The target is D-3-phosphoglycerate dehydrogenase from an unclassified Verrucomicrobiota bacterium, possibly just one domain of this enzyme of serine biosynthesis. The binding site lies mostly on beta strands, where hydrophobic side chains sit among serines and charged residues.

Target sequence: MLINGRDVDVAAEGKLLVLENVDQPGMVGTIGTILGKDKVNIADMSLSRLSAGSTAYMVVRVDSEPSETARKEIKGHAAIKMAKFVQL

The binder is a nanobody, with starting sequence: QVQLVESGGGLVQAGGSLRLSCGASGTGIFTVYMGWYRQASGKQRELVASIEIRGITKYADSVKGRFTISRDNAKNTVYLQMNSLKPEDTAVYYCKALAVARGELNDYWGQGTQVTVSS

Co-folded model of the target and the binder:
Amino acid sequence: MLINGRDVDVAAEGKLLVLENVDQPGMVGTIGTILGKDKVNIADMSLSRLSAGSTAYMVVRVDSEPSETARKEIKGHAAIKMAKFVQL
Amino acid sequence: QVQLVESGGGLVQAGGSLRLSCGASGTGIFTVYMGWYRQASGKQRELVASIEIRGITKYADSVKGRFTISRDNAKNTVYLQMNSLKPEDTAVYYCKALAVARGELNDYWGQGTQVTVSS
């Protein structure tokens, strides 16, 4: 189970950037550009829209954790209501 | 108001099957991840199975091959099909969701449903 105090049986399930944003054109490109400048590869992206019509969600699986600079840039964008990084 | 509602628990003989359901109810909820945990009397709560919104699943070793988790994308509902049940599967089963509600990403838990497997 443990190797030098490290639990090797607890695998990281996935690195996800979860966003809530205004449903408007160009949001995928915006997020892709910010992450690309940060050298963060996107492995997968899921887009969802609430029936309310003005709110959308992105779940972006990434190969590495975005830097604090990239996360602040994302959070500072006018159309982004929430951005959180989680590791499952 | 976010609520997780479990159903489908009950008493079943060893070798039998049950299907648990958990729906996330509430206006404006978006579930990123849903899963099932269980707690047997006198033991710690343990992960049983989980599924994220894109269908990626994880199972505890003790249930692999016997339990199947699935998700209804339209309803924010997760299911656990439990086959070949054993007395050691007896526990309270709790639904968990990682979800966005009211601009915040939080964990939410259901109240639990009892599963009892008799020999």

Both chains are numbered sequentially, without an antibody numbering scheme. Every structure and outcome here is a computed prediction, and nothing comes from an assay.

In the starting nanobody, CDR1 places Phe30 against target Ser48, Tyr57 and Val59, Val32 against Val18 and Val59, and Tyr33 against Leu88. In CDR2, Glu52, Arg54 and Lys58 form salt bridges with target Arg61, Asp44 and Glu13, respectively. CDR3 rests Val100 on target Tyr57 and Met82, and Leu105 on Val18 and Lys84. Each mutant is built from and compared with the template, the best design so far. Mutations always refer to the nanobody.

Ile53Asn+Arg54Ser outperforms the starting design in silico and becomes the template. Ile53 only grazes target Ser46, Ser48 and Val59, whereas Asn53 hydrogen-bonds to Ser46. Ser54 gives up the salt bridge to target Asp44. An amide plausibly suits the serine hydroxyl better than a hydrocarbon does, though the two mutations cannot be credited separately.

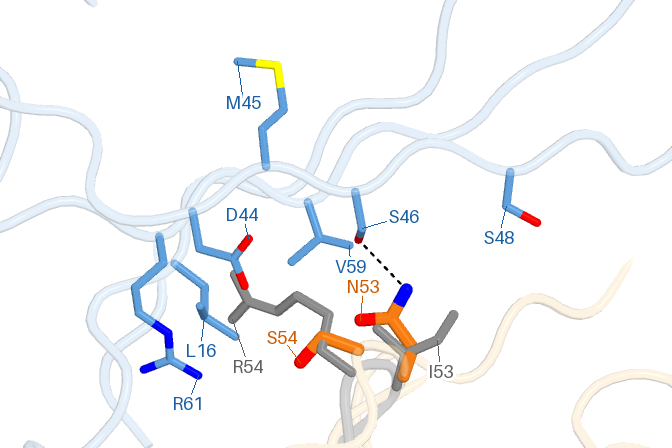
Ile53Asn+Arg54Ser near target Asp44, Ser46 and Arg61, with old side chains in gray, new ones in orange and target residues in blue. Throughout, dashed lines are the polar contacts of just the one model drawn; the text goes by what most predictions agree on, which may be fewer bonds.

Phe30Ile+Gly103Asp underperforms the template by a wide margin in silico. The mutant has no reliable placement, so explanations rest on the old contacts. Isoleucine may cover target Tyr57 and Val59 less well than the phenyl ring, and Asp103 brings a negative charge to a CDR3 position beside target Glu20.

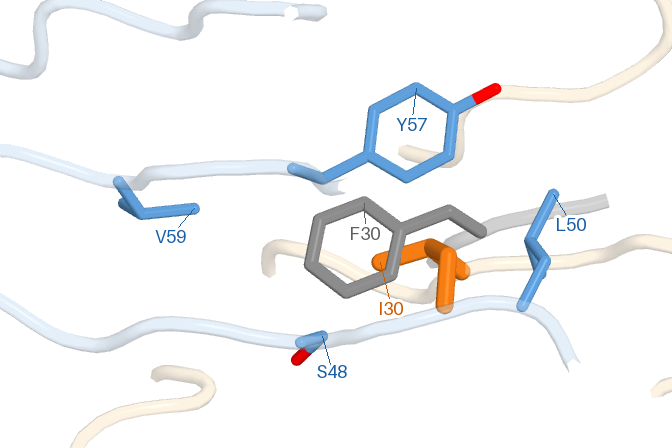
Phe30Ile beside target Ser48, Leu50, Tyr57 and Val59.

With Ile29Phe+Asn53Arg, the nanobody underperforms in silico. Neither side chain at CDR1 position 29 makes lasting contact with the target. Arg53 only skims target Ser46 and Ser48, and the lost hydrogen bond is the likelier cost, despite new packing between nanobody Ile56 and target Arg61.

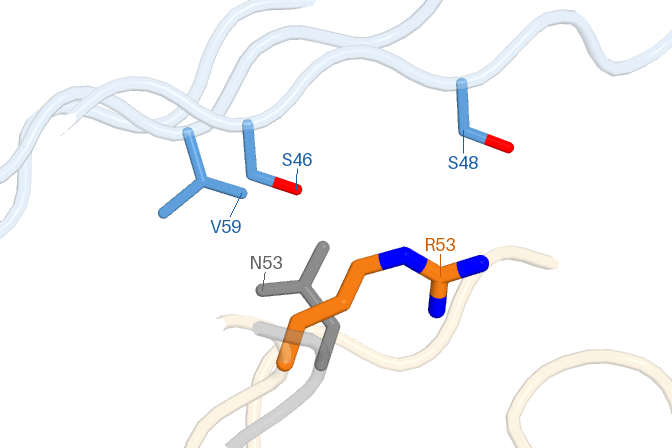
Asn53Arg beside target Ser46, Ser48 and Val59.

Ser54Arg+Lys58Glu heavily underperforms in silico, and its binding mode is uncertain. Arg54 restores a starting residue, while Glu58 reverses the charge that pairs with target Glu13. Trading that attraction for repulsion could explain the drop.

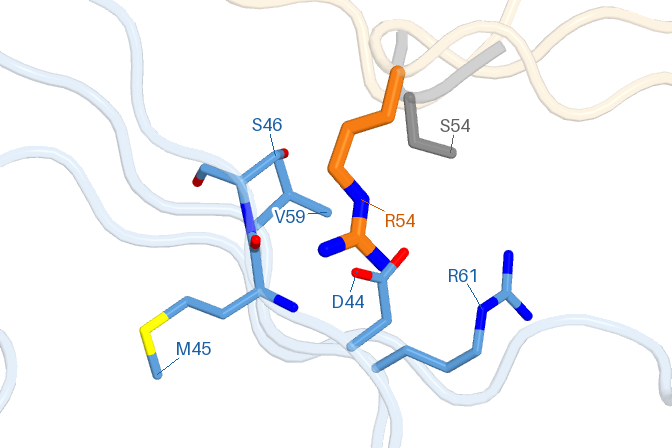
Ser54Arg laid onto the template's pose, near target Asp44, Ser46 and Arg61.

Ile56Leu+Leu105Phe underperforms the template in silico. Ile56 lightly touches target Asp44 and Arg61, and Leu56 brushes only Arg61. Phe105 keeps the leucine's contacts with target Val18 and Lys84 and adds Val86. The contacts do not explain the decline.

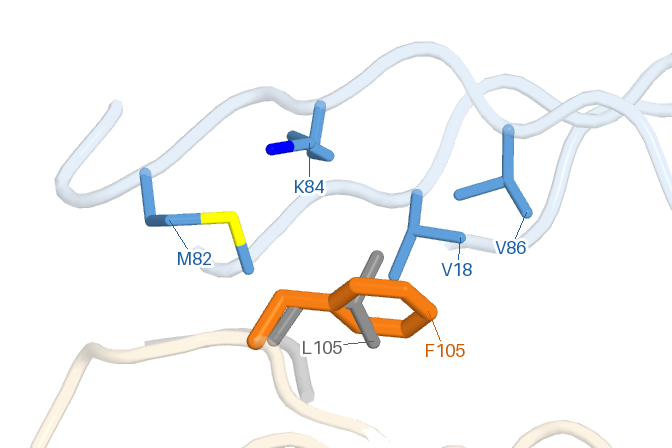
Leu105Phe beside target Val18, Met82, Lys84 and Val86.

The mutant Ser54Asp+Ile56Ala underperforms badly in silico. Asp54 sets a carboxylate close to target Asp44, where the neutral serine makes slight contact, and Ala56 loses touch with the target. Repulsion between the aspartates is a likely contributor.

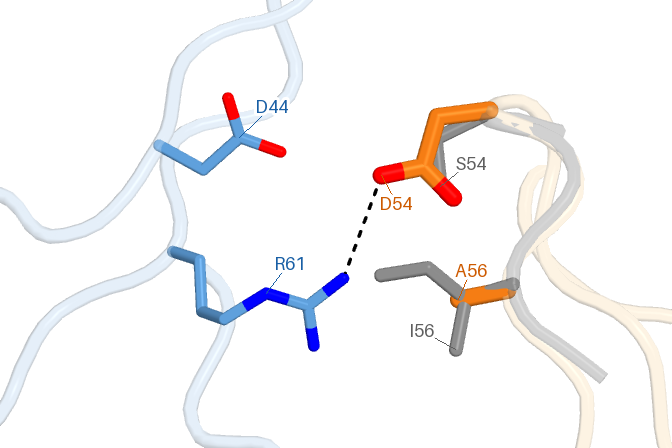
Ser54Asp+Ile56Ala near target Asp44 and Arg61.

For Phe30Asn+Leu98Trp, the result is severe underperformance in silico, with no dependable model of the complex. Asn30 puts a small polar group where the ring meets target Tyr57 and Val59. In CDR3, Trp98 adds bulk where leucine just reaches target Val86 and Leu88. Either could disturb the fit.

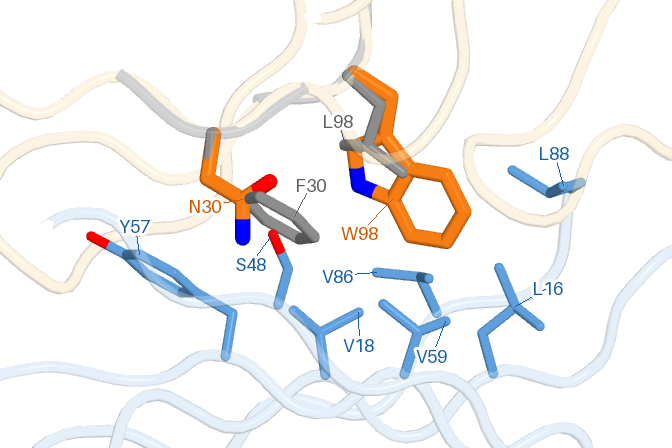
Phe30Asn+Leu98Trp laid onto the template's pose, near target Tyr57, Val59, Val86 and Leu88.

Ile56Arg+Gly103Ser outperforms the template in silico and replaces it. Gly103 hardly meets target Glu20 and Met82, while Ser103 hydrogen-bonds to Glu20, a natural partner for a hydroxyl. Arg56 lies against target Arg61 more fully than the isoleucine does, despite their shared charge. Arginines can stack their flat ends, which may offset the repulsion. The gain belongs to the pair.

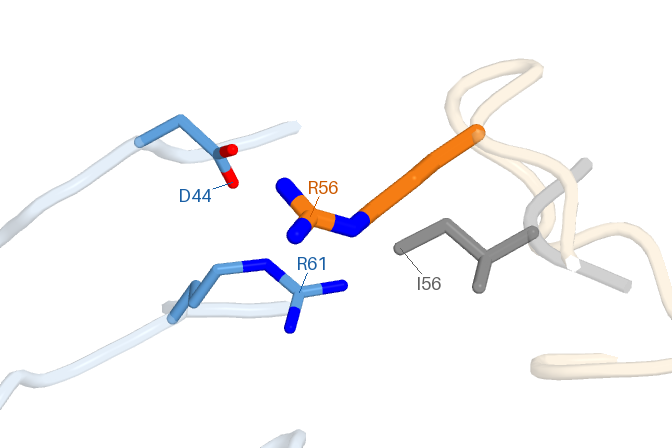
Ile56Arg beside target Asp44 and Arg61.

Phe30Met+Val100Phe greatly underperforms the new template in silico and cannot be placed with confidence. Both original residues lean on target Tyr57, with Val100 also contacting Met82. A flexible chain at 30 and a larger ring at 100 may spoil the fit around that tyrosine from two directions.

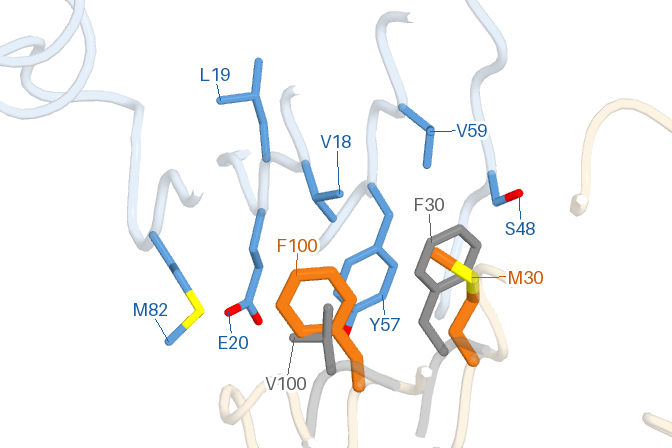
Phe30Met+Val100Phe near target Ser48, Tyr57, Val59 and Met82.

Phe30Leu+Leu105Asp also underperforms sharply in silico, without a trustworthy pose. Leu30 stays hydrophobic but lacks the flat ring. Asp105 takes hydrocarbon away from target Val18, and any attraction to nearby target Lys84 is apparently too little to rescue the mutant.

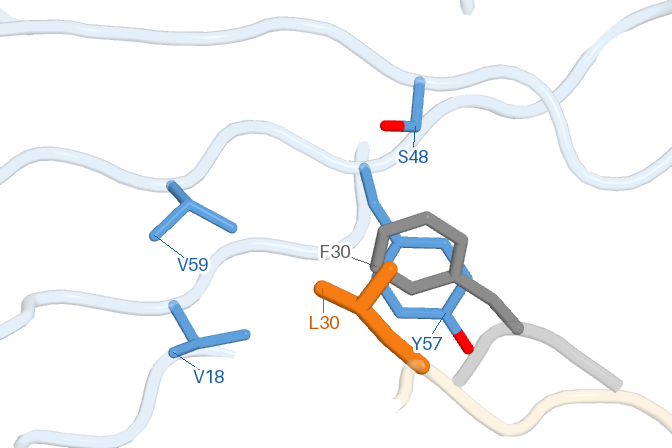
Phe30Leu beside target Val18, Ser48, Tyr57 and Val59.

Phe30Trp+Glu52Trp underperforms by far in silico. Trp30 retains all three of the phenylalanine's partners and adds a hydrogen bond to target Ser48. Trp52 contacts target Leu16 and Leu88 but forfeits the salt bridge to Arg61, and the whole nanobody shifts. The lost charge pair or the added bulk may outweigh the new contacts.

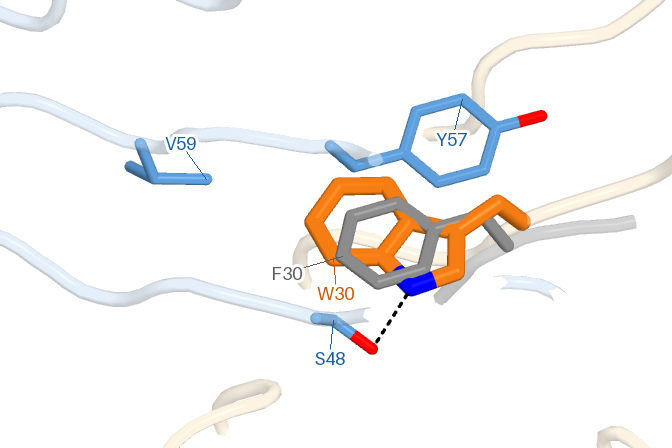
Phe30Trp beside target Ser48, Tyr57 and Val59.

Tyr33Val+Ala99Val outperforms in silico and is carried forward as the template. Val33 rests on target Leu88 as the tyrosine does, and CDR3 position 99 has no steady contact before or after. The contacts leave the gain unexplained, although the valines might favor a suitable loop shape.

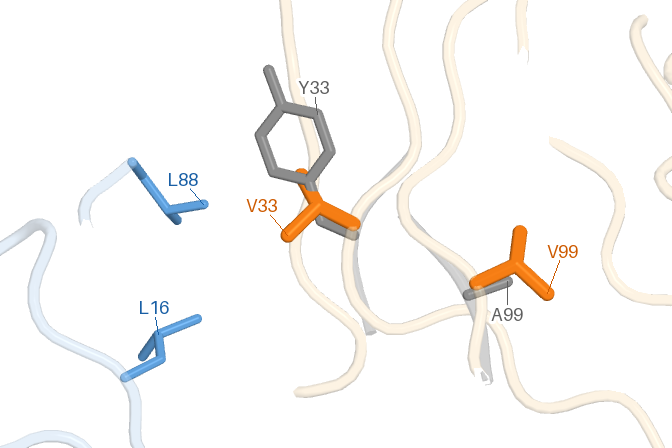
Tyr33Val+Ala99Val near target Leu16 and Leu88.

Against this template, Phe30Ile+Asn53Asp strongly underperforms in silico. Ile30 touches target Leu50 and Tyr57 but leaves Ser48 and Val59. Asp53 keeps the hydrogen bond to target Ser46 and adds contact with Val59, and nanobody Leu98 settles against target Val86. The ring's lost coverage probably matters, as may a charge beside the hydrophobic Val59.

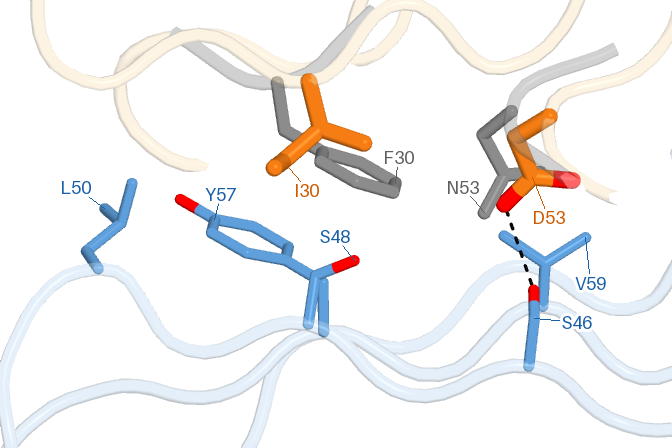
Phe30Ile+Asn53Asp near target Ser46, Ser48, Leu50, Tyr57 and Val59.

Arg56Asp+Ser103Ile underperforms drastically in silico, leaving the pose in doubt. In the current template, Arg56 forms a salt bridge with target Glu13 as well as lying against Arg61. Aspartate would be expected to repel that glutamate, and the isoleucine side chain cannot hydrogen-bond to target Glu20.

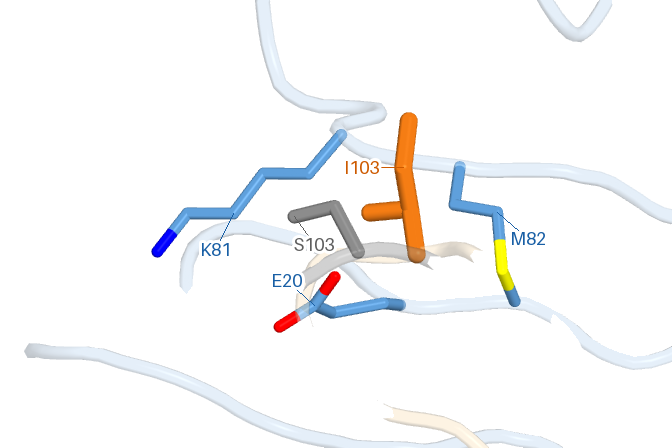
Ser103Ile laid onto the template's pose, near target Glu20, Lys81 and Met82.

Gly28Trp+Arg56Tyr underperforms steeply in silico and yields no convincing complex. Gly28 in CDR1 skirts target Leu50 and Tyr57, where a tryptophan may crowd the interface or restrict the loop. Tyr56 lacks the charge to pair with target Glu13.

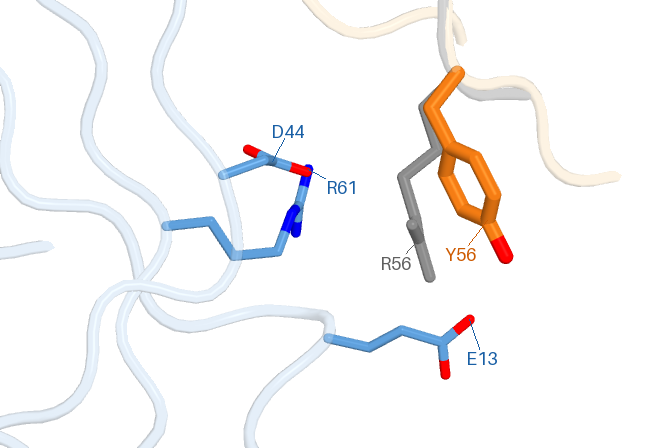
Arg56Tyr laid onto the template's pose, near target Glu13, Asp44 and Arg61.

With Phe30Met+Leu98Tyr, the design falls far short, underperforming the template in silico. Met30 keeps only Tyr57 of the ring's three target partners. Tyr98 contacts target Val86 and Leu88 more fully than leucine does, but the salt bridge from nanobody Glu52 to target Arg61 disappears. The two losses seem to outweigh the extra packing.

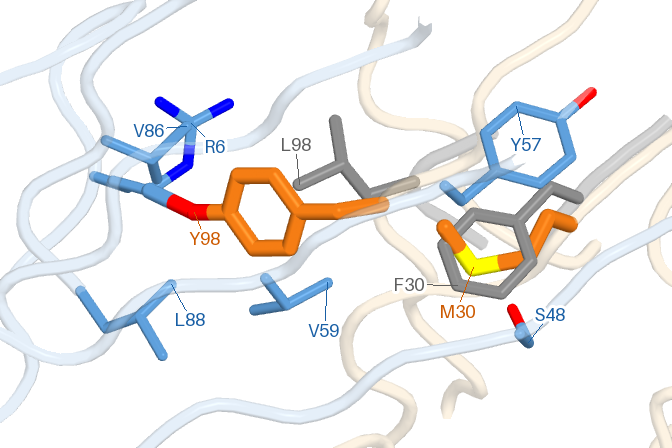
Phe30Met+Leu98Tyr near target Ser48, Tyr57, Val59, Val86 and Leu88.

Arg56His+Glu104Tyr underperforms in silico. His56 still lies against target Arg61 and hydrogen-bonds to Asp44, but the salt bridge to Glu13 is gone. In CDR3, Tyr104 loses the glutamate's faint contact with target Met82, while Leu98 gains contact with target Val86. The new hydrogen bond may be a poor substitute for the charge pair.

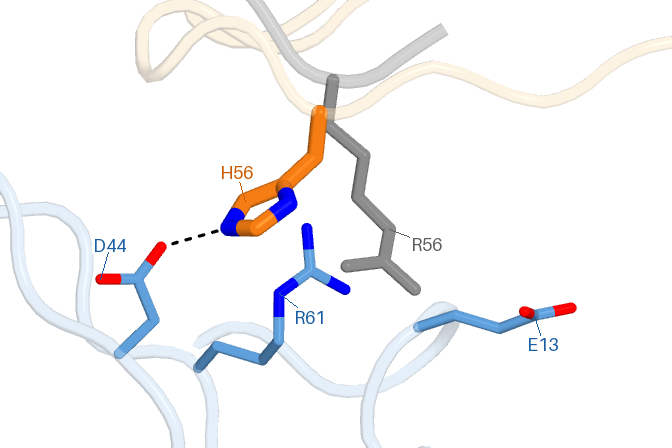
Arg56His beside target Glu13, Asp44 and Arg61.

The best design overall is Tyr33Val+Ile53Asn+Arg54Ser+Ile56Arg+Ala99Val+Gly103Ser, which far outperforms the starting nanobody in silico and has a confidently predicted interface.

Final sequence: QVQLVESGGGLVQAGGSLRLSCGASGTGIFTVVMGWYRQASGKQRELVASIENSGRTKYADSVKGRFTISRDNAKNTVYLQMNSLKPEDTAVYYCKALVVARSELNDYWGQGTQVTVSS

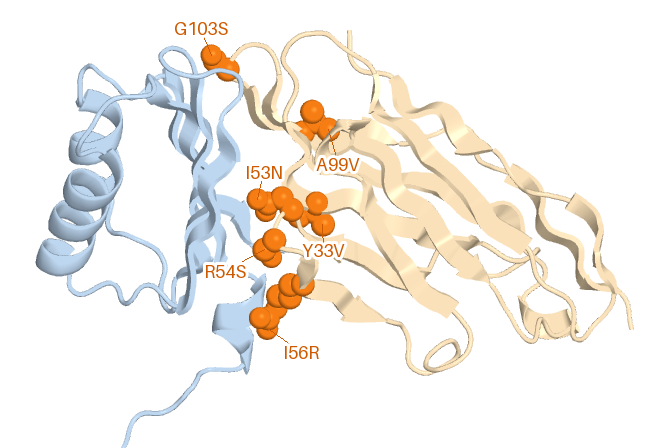
The final complex, with the target in pale blue, the nanobody in pale orange and side chains that differ from the start as orange spheres.

The predictions favor a hydrophobic center built on nanobody Phe30, which spans target Ser48, Tyr57 and Val59. Every mutant that replaces it does far worse, though each carries a second mutation. Around it, the favored design uses modest aliphatic side chains: Val32 on target Val18 and Val59, Val33 on Leu88, Val100 on Tyr57 and Met82, and Leu105 on Val18 and Lys84.

At the edges, the predictions favor small neutral hydrogen-bonding groups, Asn53 for target Ser46 and Ser103 for target Glu20, along with complementary charges, Glu52 for target Arg61 and Arg56 for target Glu13. A salt bridge to target Asp44 appears dispensable. They disfavor acidic residues facing target Glu13, Glu20 or Asp44, and new aromatic bulk at nanobody positions 28, 52, 98, 100 or 105, even where it adds contacts. Since all mutations come in pairs, these position-level preferences remain inferences.